Reading an antibody interface, swap by swap

A lone histidine sits among the helices of the binding site on this target, a winged helix-turn-helix domain-containing protein from Psychrobacter. The binder is an antibody Fv. Every structure and binding outcome here is computed, and none is measured.

Target: MNTTQPKQNYKQIIHNHMLGGKTISTMEAFTQYGITCFLQRISELRATGVIIQDETVKQNGKRFKRYWIDKQANDLSDEVTL

Starting design: VH: QVQLQESGPGLVAPSQSLSITCTVSGFRRPGGSVNWVRQPPGKGLEWLGMIEWDGDTAYNSALKSRLSISKDNSKSQVFLKMNSLHTDDTARYYCAREVFYIMVYWGQGTTLTVSS VL: DIVLTQSPASLSASVGETVTITCRASGNIYNILAWYQQKQGKSPQLLVYSASSLADGVPSRFSGSGSGTQYSLKINSLQPEDFGSYYCQHDFDDSATFGGGTKLEIK

This is the structural model for those sequences.
């Protein structure tokens, strides 16, 4: 059966990439995974409660962001705090 | 405390229907899916299906025609229903809660025996 | 559907040995792969997620590796508590699939 939801797969790929301790940028998402609309996927992940850090990198006069999950956001504990 | 507890009938005759309840408590994240997984005696794990917190479901394609997963958020319960039981459906049935698409929290499971 | 083929199905080893269990996917799963340990009579417990990340509390003698379609779980210096069954699992295309399992027995 054909999958018909590539945008959901993109969120899973991006999330799993960062859960593995790696950073990712728009260009890397495209070159490594063929993902377009990367920033929309980041926005969707944040809306579900994933805490995603970013920083601006400047290279050759161009600015872009790279994204990662903070160590505590990668904590698999899901217990109610206090 | 985080808890997942399965409860079911234990013994059911062939051709009848199964209903198993998973009671889920103590979790802070809203987005985790609950999965159903079974394990026949002496055999491996078989995924049955899942339900997301928003109600979307997915099922093992080989079993889809016999399965239904639903939930009651007010009671923190997830239900597995399976119709037209066979003796091959004898297994331990687990519910498991995902964190970030990973089945991190598992119940202890409940045994179903399908026998005349 | 992406199928996981796990090998070997059973394995005998002595305490102190190093073992490797493999999991092959029928298509690219982009490191969306977990490993579970199940001791007899108990529920599965997560060992590795994202192909290579150890879950909290898992000893460092466990390590996961691989990419694309080929993945491995390595257990260095086996301890008595490591004997049991091991399963790989992916969740890539909105369905979970488990490998067939590997029973690790004391020699």
């Amino acid at each position: 059966m054909n999958t018909t939801q590539p945008k959901q797969n993109y969120k899973q790929i991006i999330h799993n990439h960062m859960l593995g301790g790696k950073t990712i940028s728009t260009m890397e998402a495209f070159t490594q995974y063929g993902i377009t609309c990367f920033l929309q996927r980041i926005s969707e992940l944040r809306a579900t409660g994933v805490i995603i850090q970013d920083e601006t990198v400047k290279q050759n006069g161009k600015r872009f962001k790279r994204y990662w999950i903070d160590k505590q956001a990668n904590d698999l504990s899901d217990e109610v705090t206090l | 405390q985080v808890q997942l507890q399965e409860s079911g009938p234990g013994l059911v005759a062939p051709s009848q229907s199964l209903s198993i309840t998973c009671t889920v408590s103590g979790f802070r994240r809203p987005g985790g899916s609950v999965n159903w997984v079974r394990q026949p005696p002496g055999k491996g794990l078989e995924w049955l299906g899942m339900i997301e917190w928003d109600g979307d479901t997915a099922y093992n394609s080989a079993l889809k025609s016999r399965l239904s997963i639903s939930k009651d958020n007010s009671k923190s319960q997830v239900f597995l229903k399976m119709n037209s039981l066979h003796t091959d459906d004898t297994a331990r049935y687990y519910c498991a809660r995902e964190v970030f698409y990973i089945m991190v929290y598992w119940g202890q499971g409940t045994t179903l025996t399908v026998s005349s | 559907d992406i199928v996981l083929t796990q090998s070997p199905a059973s394995l005998s080893a002595s305490v102190g040995e190093t073992v490797t269990i493999t999991c092959r996917a029928s298509g690219n799963i982009y490191n969306i792969l977990a490993w579970y340990q199940q001791k007899q009579g108990k529920s599965p417990q997560l060992l590795v997620y994202s192909a290579s990340s150890l879950a909290d509390g898992v000893p460092s003698r466990f390590s996961g590796s691989g990419s694309g379609t080929q993945y491995s779980l390595k257990i260095n210096s086996l301890q008595p508590e490591d004997f049991g069954s091991y399963y790989c699992q992916h969740d890539f295309d909105d369905s979970a699939t488990f490998g067939g399992g590997t029973k690790l027995e004391i020699k």

Binder residues carry HC (heavy chain) or LC (light chain) and are numbered sequentially along each chain; unprefixed residues belong to the target. Each round alters the incumbent, the best design so far, and is judged against it.

What happens with HC Phe27 to Lys, HC Val99 to Ala and LC Tyr30 to Gly?

Prediction: The modelled interface deteriorates, and no reliable pose emerges. The original side chains rest against Asp78, Leu76 and Asp78, and Ile13 and Tyr33, respectively. Losing so much nonpolar surface may be the cost.

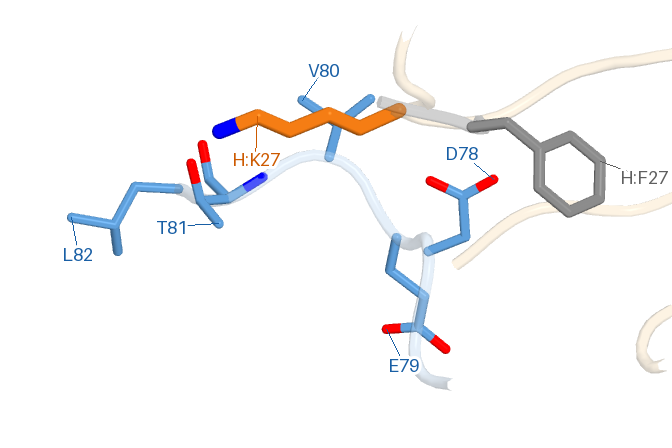
HC Phe27 to Lys, overlaid on the incumbent's pose near Asp78, with the old side chain gray, the new orange and target residues blue. Here and below, any dashes link polar atoms that lie close in one sampled model; the text goes by what most predictions agree on, which may be fewer bonds.

What about HC Gly26 to Ser, HC Arg28 to Asn and HC Arg97 to Ser?

Prediction: A loss, with the pose uncertain. In the incumbent, HC Gly26 bonds to Val80 through its backbone, HC Arg28 hydrogen-bonds along Ser77 to Glu79, and HC Arg97 forms a salt bridge with Asp78. Neutral replacements plausibly suit this acidic stretch less well.

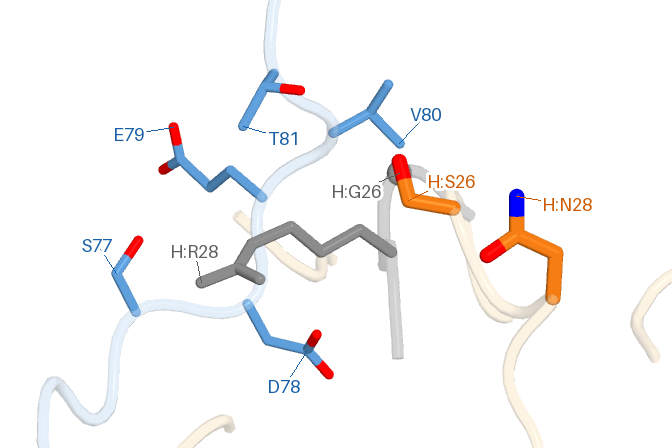
HC Arg28 to Asn and HC Gly26 to Ser, overlaid on the incumbent's pose along Ser77 to Thr81.

How do HC Val99 to Ala, HC Val104 to Ile and LC Ile32 to Arg fare?

Prediction: The interface deteriorates in the model, leaving no dependable pose. Both valines touch Leu76, while LC Ile32 nestles against Gln12, Ile13 and Asn16, where a long, charged arginine may fit poorly.

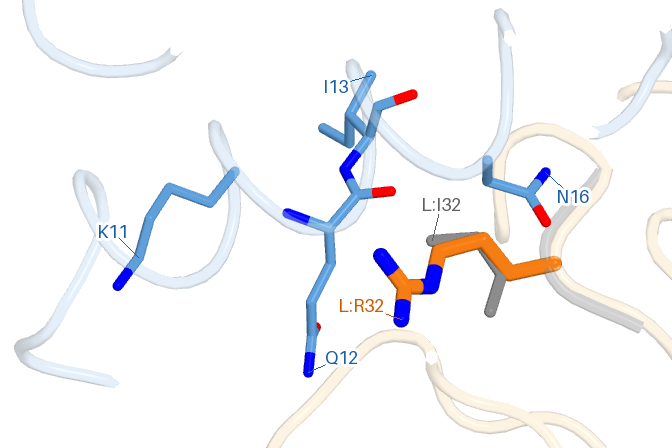
LC Ile32 to Arg, overlaid on the incumbent's pose near Gln12, Ile13 and Asn16.

What follows from HC Arg29 to Lys, LC Ser50 to His and LC Asp94 to Gly?

Prediction: A loss, without a trustworthy pose. HC Arg29 pairs with Asp78 and bonds to the backbone of Asp75 and Ser77; lysine keeps the charge but has fewer hydrogen-bond donors. Histidine may crowd the spot where LC Ser50 bonds to Asn16. LC Asp94 only grazes the target.

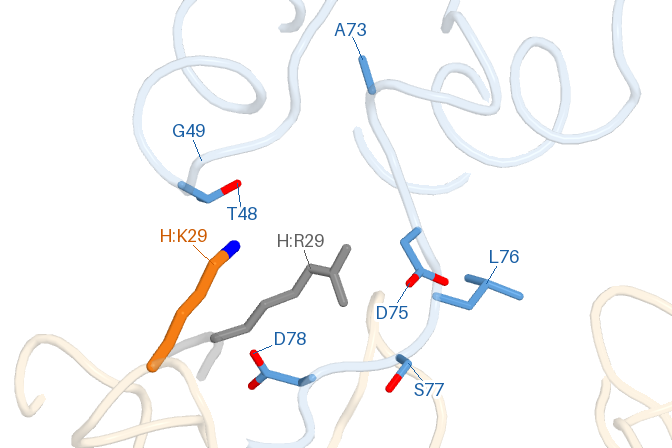
HC Arg29 to Lys near Asp75, Ser77 and Asp78.

And HC Phe27 to Leu, HC Arg28 to Asn and HC Tyr105 to Gln?

Prediction: The modelled interface is about level, so the incumbent stays. All three positions give up Asp78 as the pose shifts. New hydrogen bonds, from HC Tyr101 to His15 and from LC Tyr49 to Lys71, may compensate.

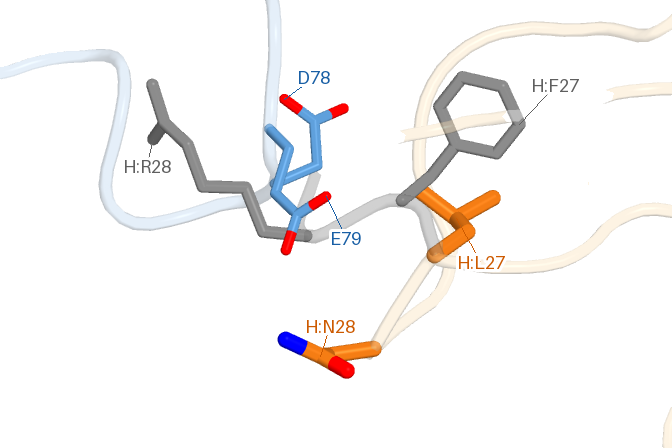
HC Arg28 to Asn and HC Phe27 to Leu near Asp78 and Glu79, with the old binder overlaid on the new pose.

What do HC Arg29 to Pro, LC Ser50 to Leu and LC Asp94 to Pro bring?

Prediction: A loss, and the binder cannot be placed with confidence. Proline cannot reproduce HC Arg29's salt bridge to Asp78, nor leucine the hydroxyl bond from LC Ser50 to Asn16. The prolines could also distort their loops.

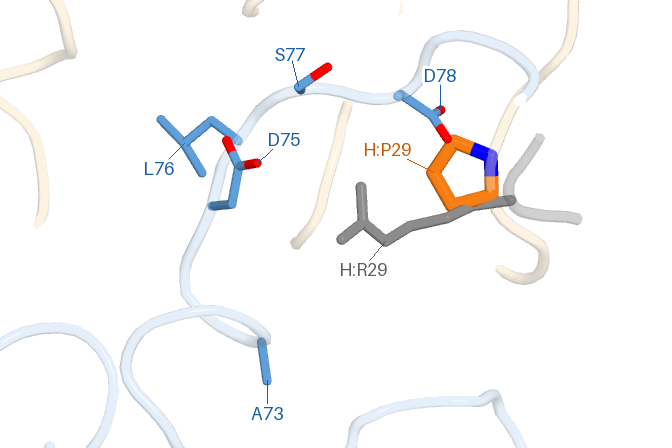
HC Arg29 to Pro, overlaid on the incumbent's pose near Asp75 and Asp78.

How about HC Tyr101 to Phe, LC Ala55 to Arg and LC Asp91 to Asn?

Prediction: The modelled interface improves, and this becomes the incumbent. HC Phe101, lacking the hydroxyl, keeps Gln12 and adds nonpolar Leu45. LC Asn91 bonds through its backbone to Gln12, which the aspartate only brushed. LC Arg55 makes no lasting contact, while HC Tyr105 gains a hydrogen bond to Glu79. No single swap can take the credit.

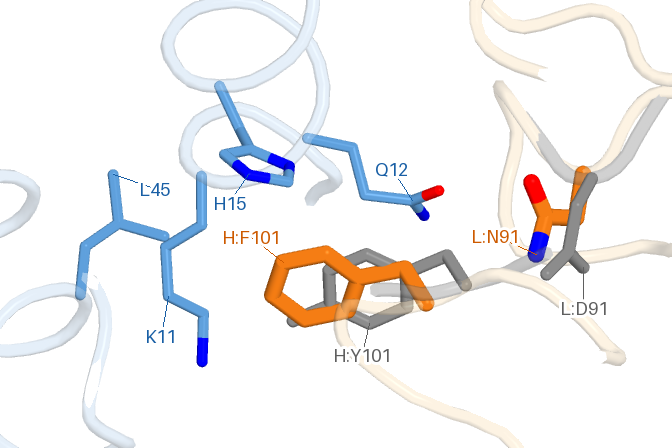
HC Tyr101 to Phe and LC Asp91 to Asn near Gln12, His15 and Leu45.

What comes of HC Arg28 to Lys, HC Phe101 to Ala and LC Asp94 to Gly?

Prediction: A loss. The lysine keeps its backbone bond to Asp78 but drops arginine's bonds to Ser77 and Glu79. Alanine no longer reaches Leu45, and HC Tyr105 lets go of Glu79. LC position 94 stays peripheral, so the heavy-chain swaps seem likelier causes.

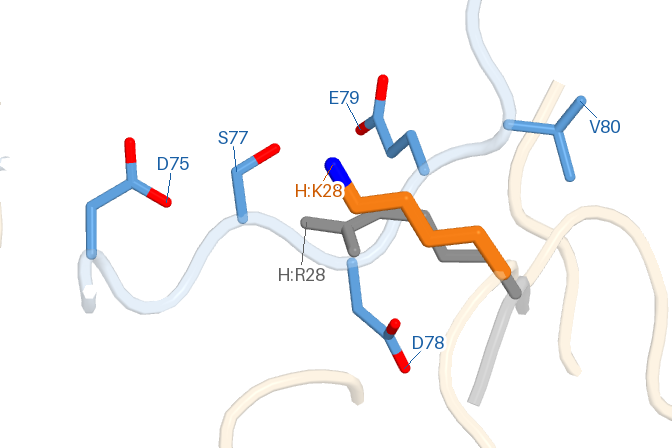
HC Arg28 to Lys near Ser77, Asp78 and Glu79.

What about HC Phe100 to Tyr, LC Asn31 to Met and LC Ser50 to His?

Prediction: The modelled interface deteriorates sharply, with no credible pose. HC Phe100 lies against His15, Gly49, Val50 and Asn74, where an added hydroxyl may lack room. Both light-chain swaps alter residues that hydrogen-bond to Asn16.

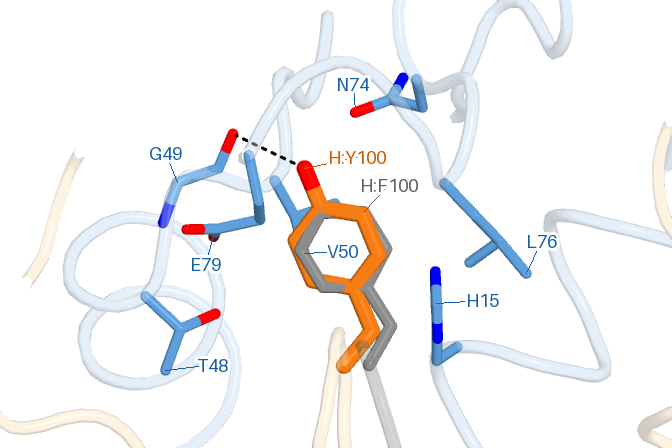
HC Phe100 to Tyr near His15, Val50 and Asn74.

How do HC Phe100 to Asp, LC Ser53 to Lys and LC Asp94 to Tyr fare?

Prediction: A large loss, with the pose unresolved. Aspartate replaces a ring with a charge beside Val50, probably a poor trade. LC Ser53 skims Lys71, which a lysine might repel, and LC Asp94 has little contact to lose.

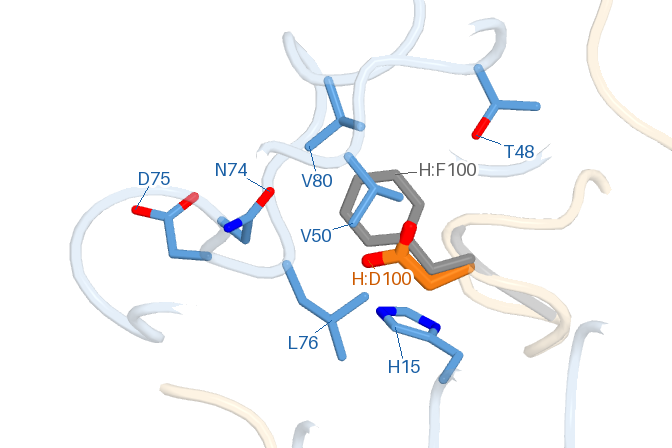
HC Phe100 to Asp near His15, Val50 and Leu76.

And HC Phe27 to Leu, LC Ile32 to Leu and LC Ser53 to Gly?

Prediction: A loss, with no firm pose. HC Phe27 leans on Asp78 and LC Ile32 on Gln12 and Ile13. The leucines stay nonpolar, so shape may matter, but the contacts leave the result unexplained.

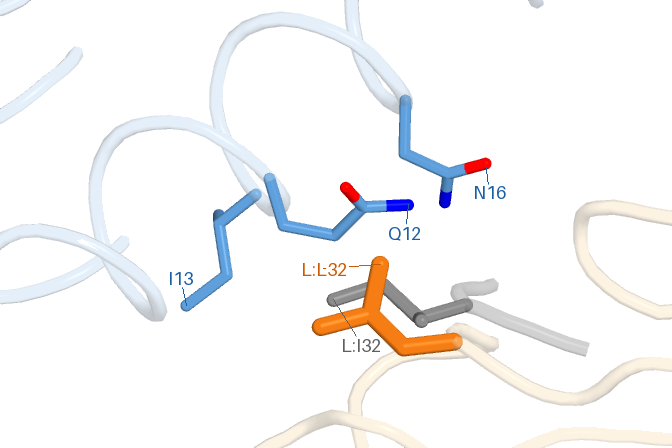
LC Ile32 to Leu near Gln12, Ile13 and Asn16.

What happens with HC Tyr105 to Leu, LC Tyr30 to Arg and LC Phe92 to Tyr?

Prediction: The modelled interface deteriorates badly, and its pose is in doubt. Leucine cannot supply HC Tyr105's side-chain hydrogen bonds to Asp78 and Glu79. Both light-chain rings cover Ile13, whose greasy surface may disfavor more polar partners.

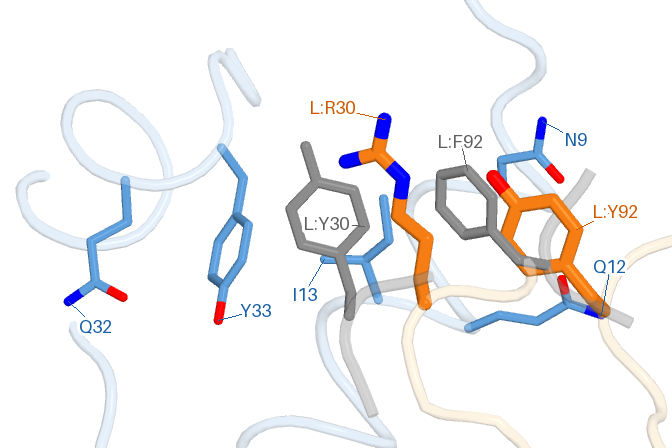
LC Phe92 to Tyr and LC Tyr30 to Arg near Asn9, Ile13 and Tyr33.

What follows from HC Trp53 to Ser, HC Asp54 to Ser and LC Asp93 to Gly?

Prediction: A gain, and all three swaps carry forward. Neither heavy-chain position holds the target before or after. LC Gly93 adds a backbone bond to Gln12, perhaps because glycine lets the loop settle closer. HC Phe100 picks up Leu19 and Leu76, and HC Phe101 reaches Asn16, although HC Arg28 slips off Glu79 and Val80.

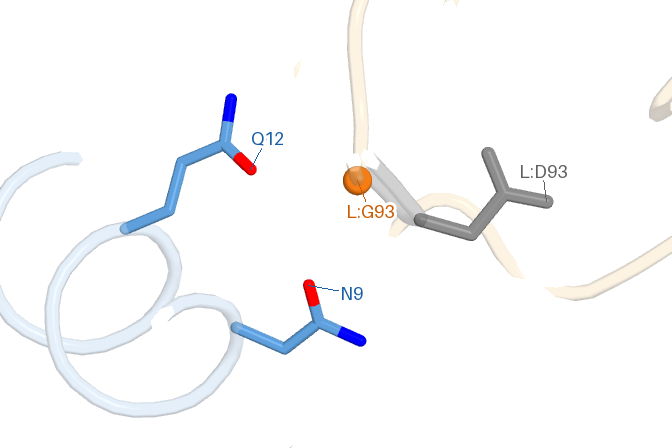
LC Asp93 to Gly near Asn9 and Gln12.

How about HC Gly26 to Ser, HC Phe27 to Tyr and LC Tyr30 to Met?

Prediction: The modelled interface deteriorates. Methionine preserves the contacts with Ile13, Tyr33 and Asn16. HC Ser26 and HC Tyr27, however, leave the target, and HC Arg29 loses its salt bridge to Asp78, suggesting that the trouble lies in this heavy-chain loop.

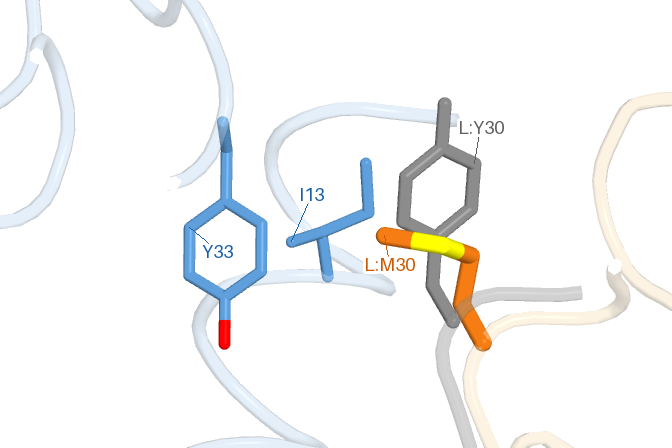
LC Tyr30 to Met near Ile13 and Tyr33.

What do HC Arg28 to Asn, LC Asn31 to His and LC Phe92 to Val bring?

Prediction: A large loss. Backbone bonds to Asp78 and Asn16 survive, but HC Asn28 misses Ser77 and the smaller LC Val92 misses Ile13. HC Phe100 also loses Leu76, and HC Phe101 loses Asn16 and Leu19. Thinner packing is a plausible cause.

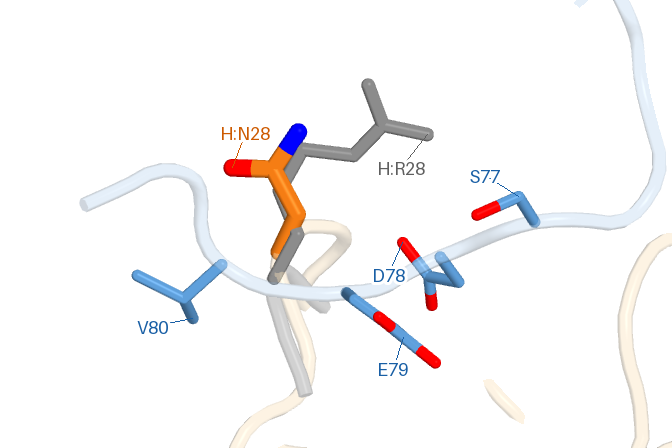
HC Arg28 to Asn along Ser77 to Val80.

And HC Gly26 to His, HC Phe100 to Ile and HC Phe101 to Trp?

Prediction: A loss. HC His26 gains a backbone bond to Val80, but isoleucine forfeits Leu76, and tryptophan gives up Asn16 and Leu19. Phenylalanine's shape seems to suit both spots better.

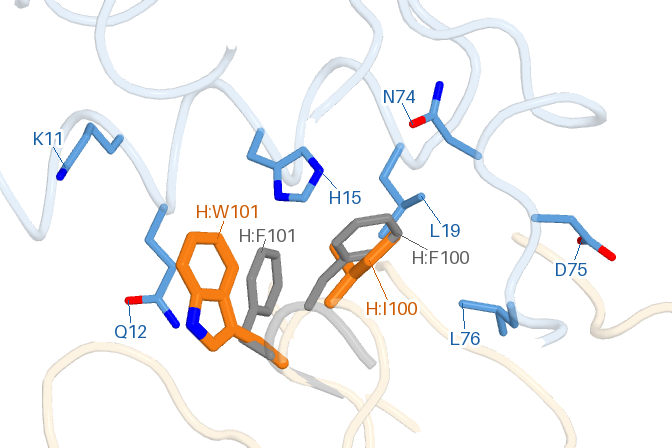
HC Phe100 to Ile and HC Phe101 to Trp near His15, Leu19 and Leu76.

What comes of HC Gly32 to Tyr, HC Glu98 to Leu and HC Val104 to Ser?

Prediction: The modelled interface improves, giving a new incumbent. The first two positions make no steady contact, so any effect is probably indirect. The pose shifts: HC Ser104 meets Glu79 where valine met Leu76, HC Arg97 forms a salt bridge with Glu79, and HC Arg29 bonds to the Asn74 backbone. HC Phe27 releases Asp78.

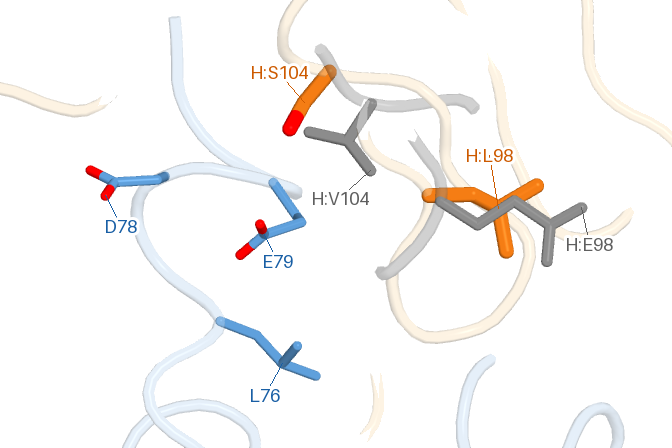
HC Val104 to Ser and HC Glu98 to Leu near Leu76, Asp78 and Glu79.

This design is the overall best, a large predicted gain over the start, though its interface is modelled with only moderate confidence.

Final design: VH: QVQLQESGPGLVAPSQSLSITCTVSGFRRPGYSVNWVRQPPGKGLEWLGMIESSGDTAYNSALKSRLSISKDNSKSQVFLKMNSLHTDDTARYYCARLVFFIMSYWGQGTTLTVSS VL: DIVLTQSPASLSASVGETVTITCRASGNIYNILAWYQQKQGKSPQLLVYSASSLRDGVPSRFSGSGSGTQYSLKINSLQPEDFGSYYCQHNFGDSATFGGGTKLEIK

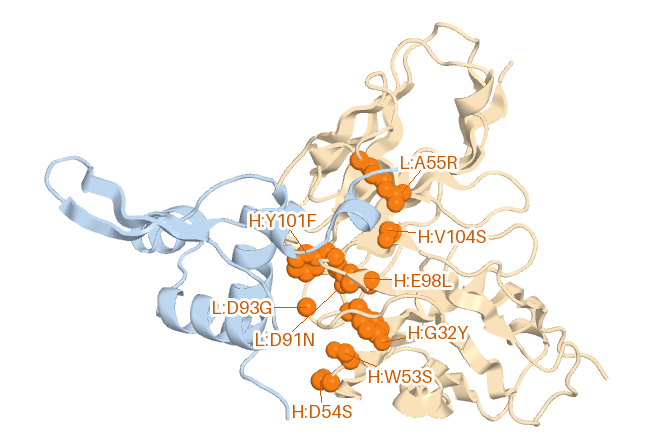
The whole final complex, target pale blue and binder pale orange, with changed side chains as orange spheres.

What does this target want? The predictions favor phenylalanine at HC 100, against His15, Leu19, Val50, Ile69 and Leu76, and at HC 101, against Gln12, His15 and Asn16. They favor large, mostly nonpolar side chains over Ile13, at LC 30 and 92, and a small hydrogen-bonding one, LC Ser50, at Asn16. The backbones of LC Asn91 and LC Gly93 hold Gln12. The acidic tail suits positive charges and hydrogen-bond donors: HC Arg97, HC Tyr105 and LC Arg55, which now bonds to the backbone of Asp78 and Glu79.

Every predicted gain removes an acidic binder residue, though changing LC Asp94 appears only in losses. The models argue against shrinking the central rings, making them more polar or adding bulk at LC 50. Since swaps always come in groups, each preference remains an inference.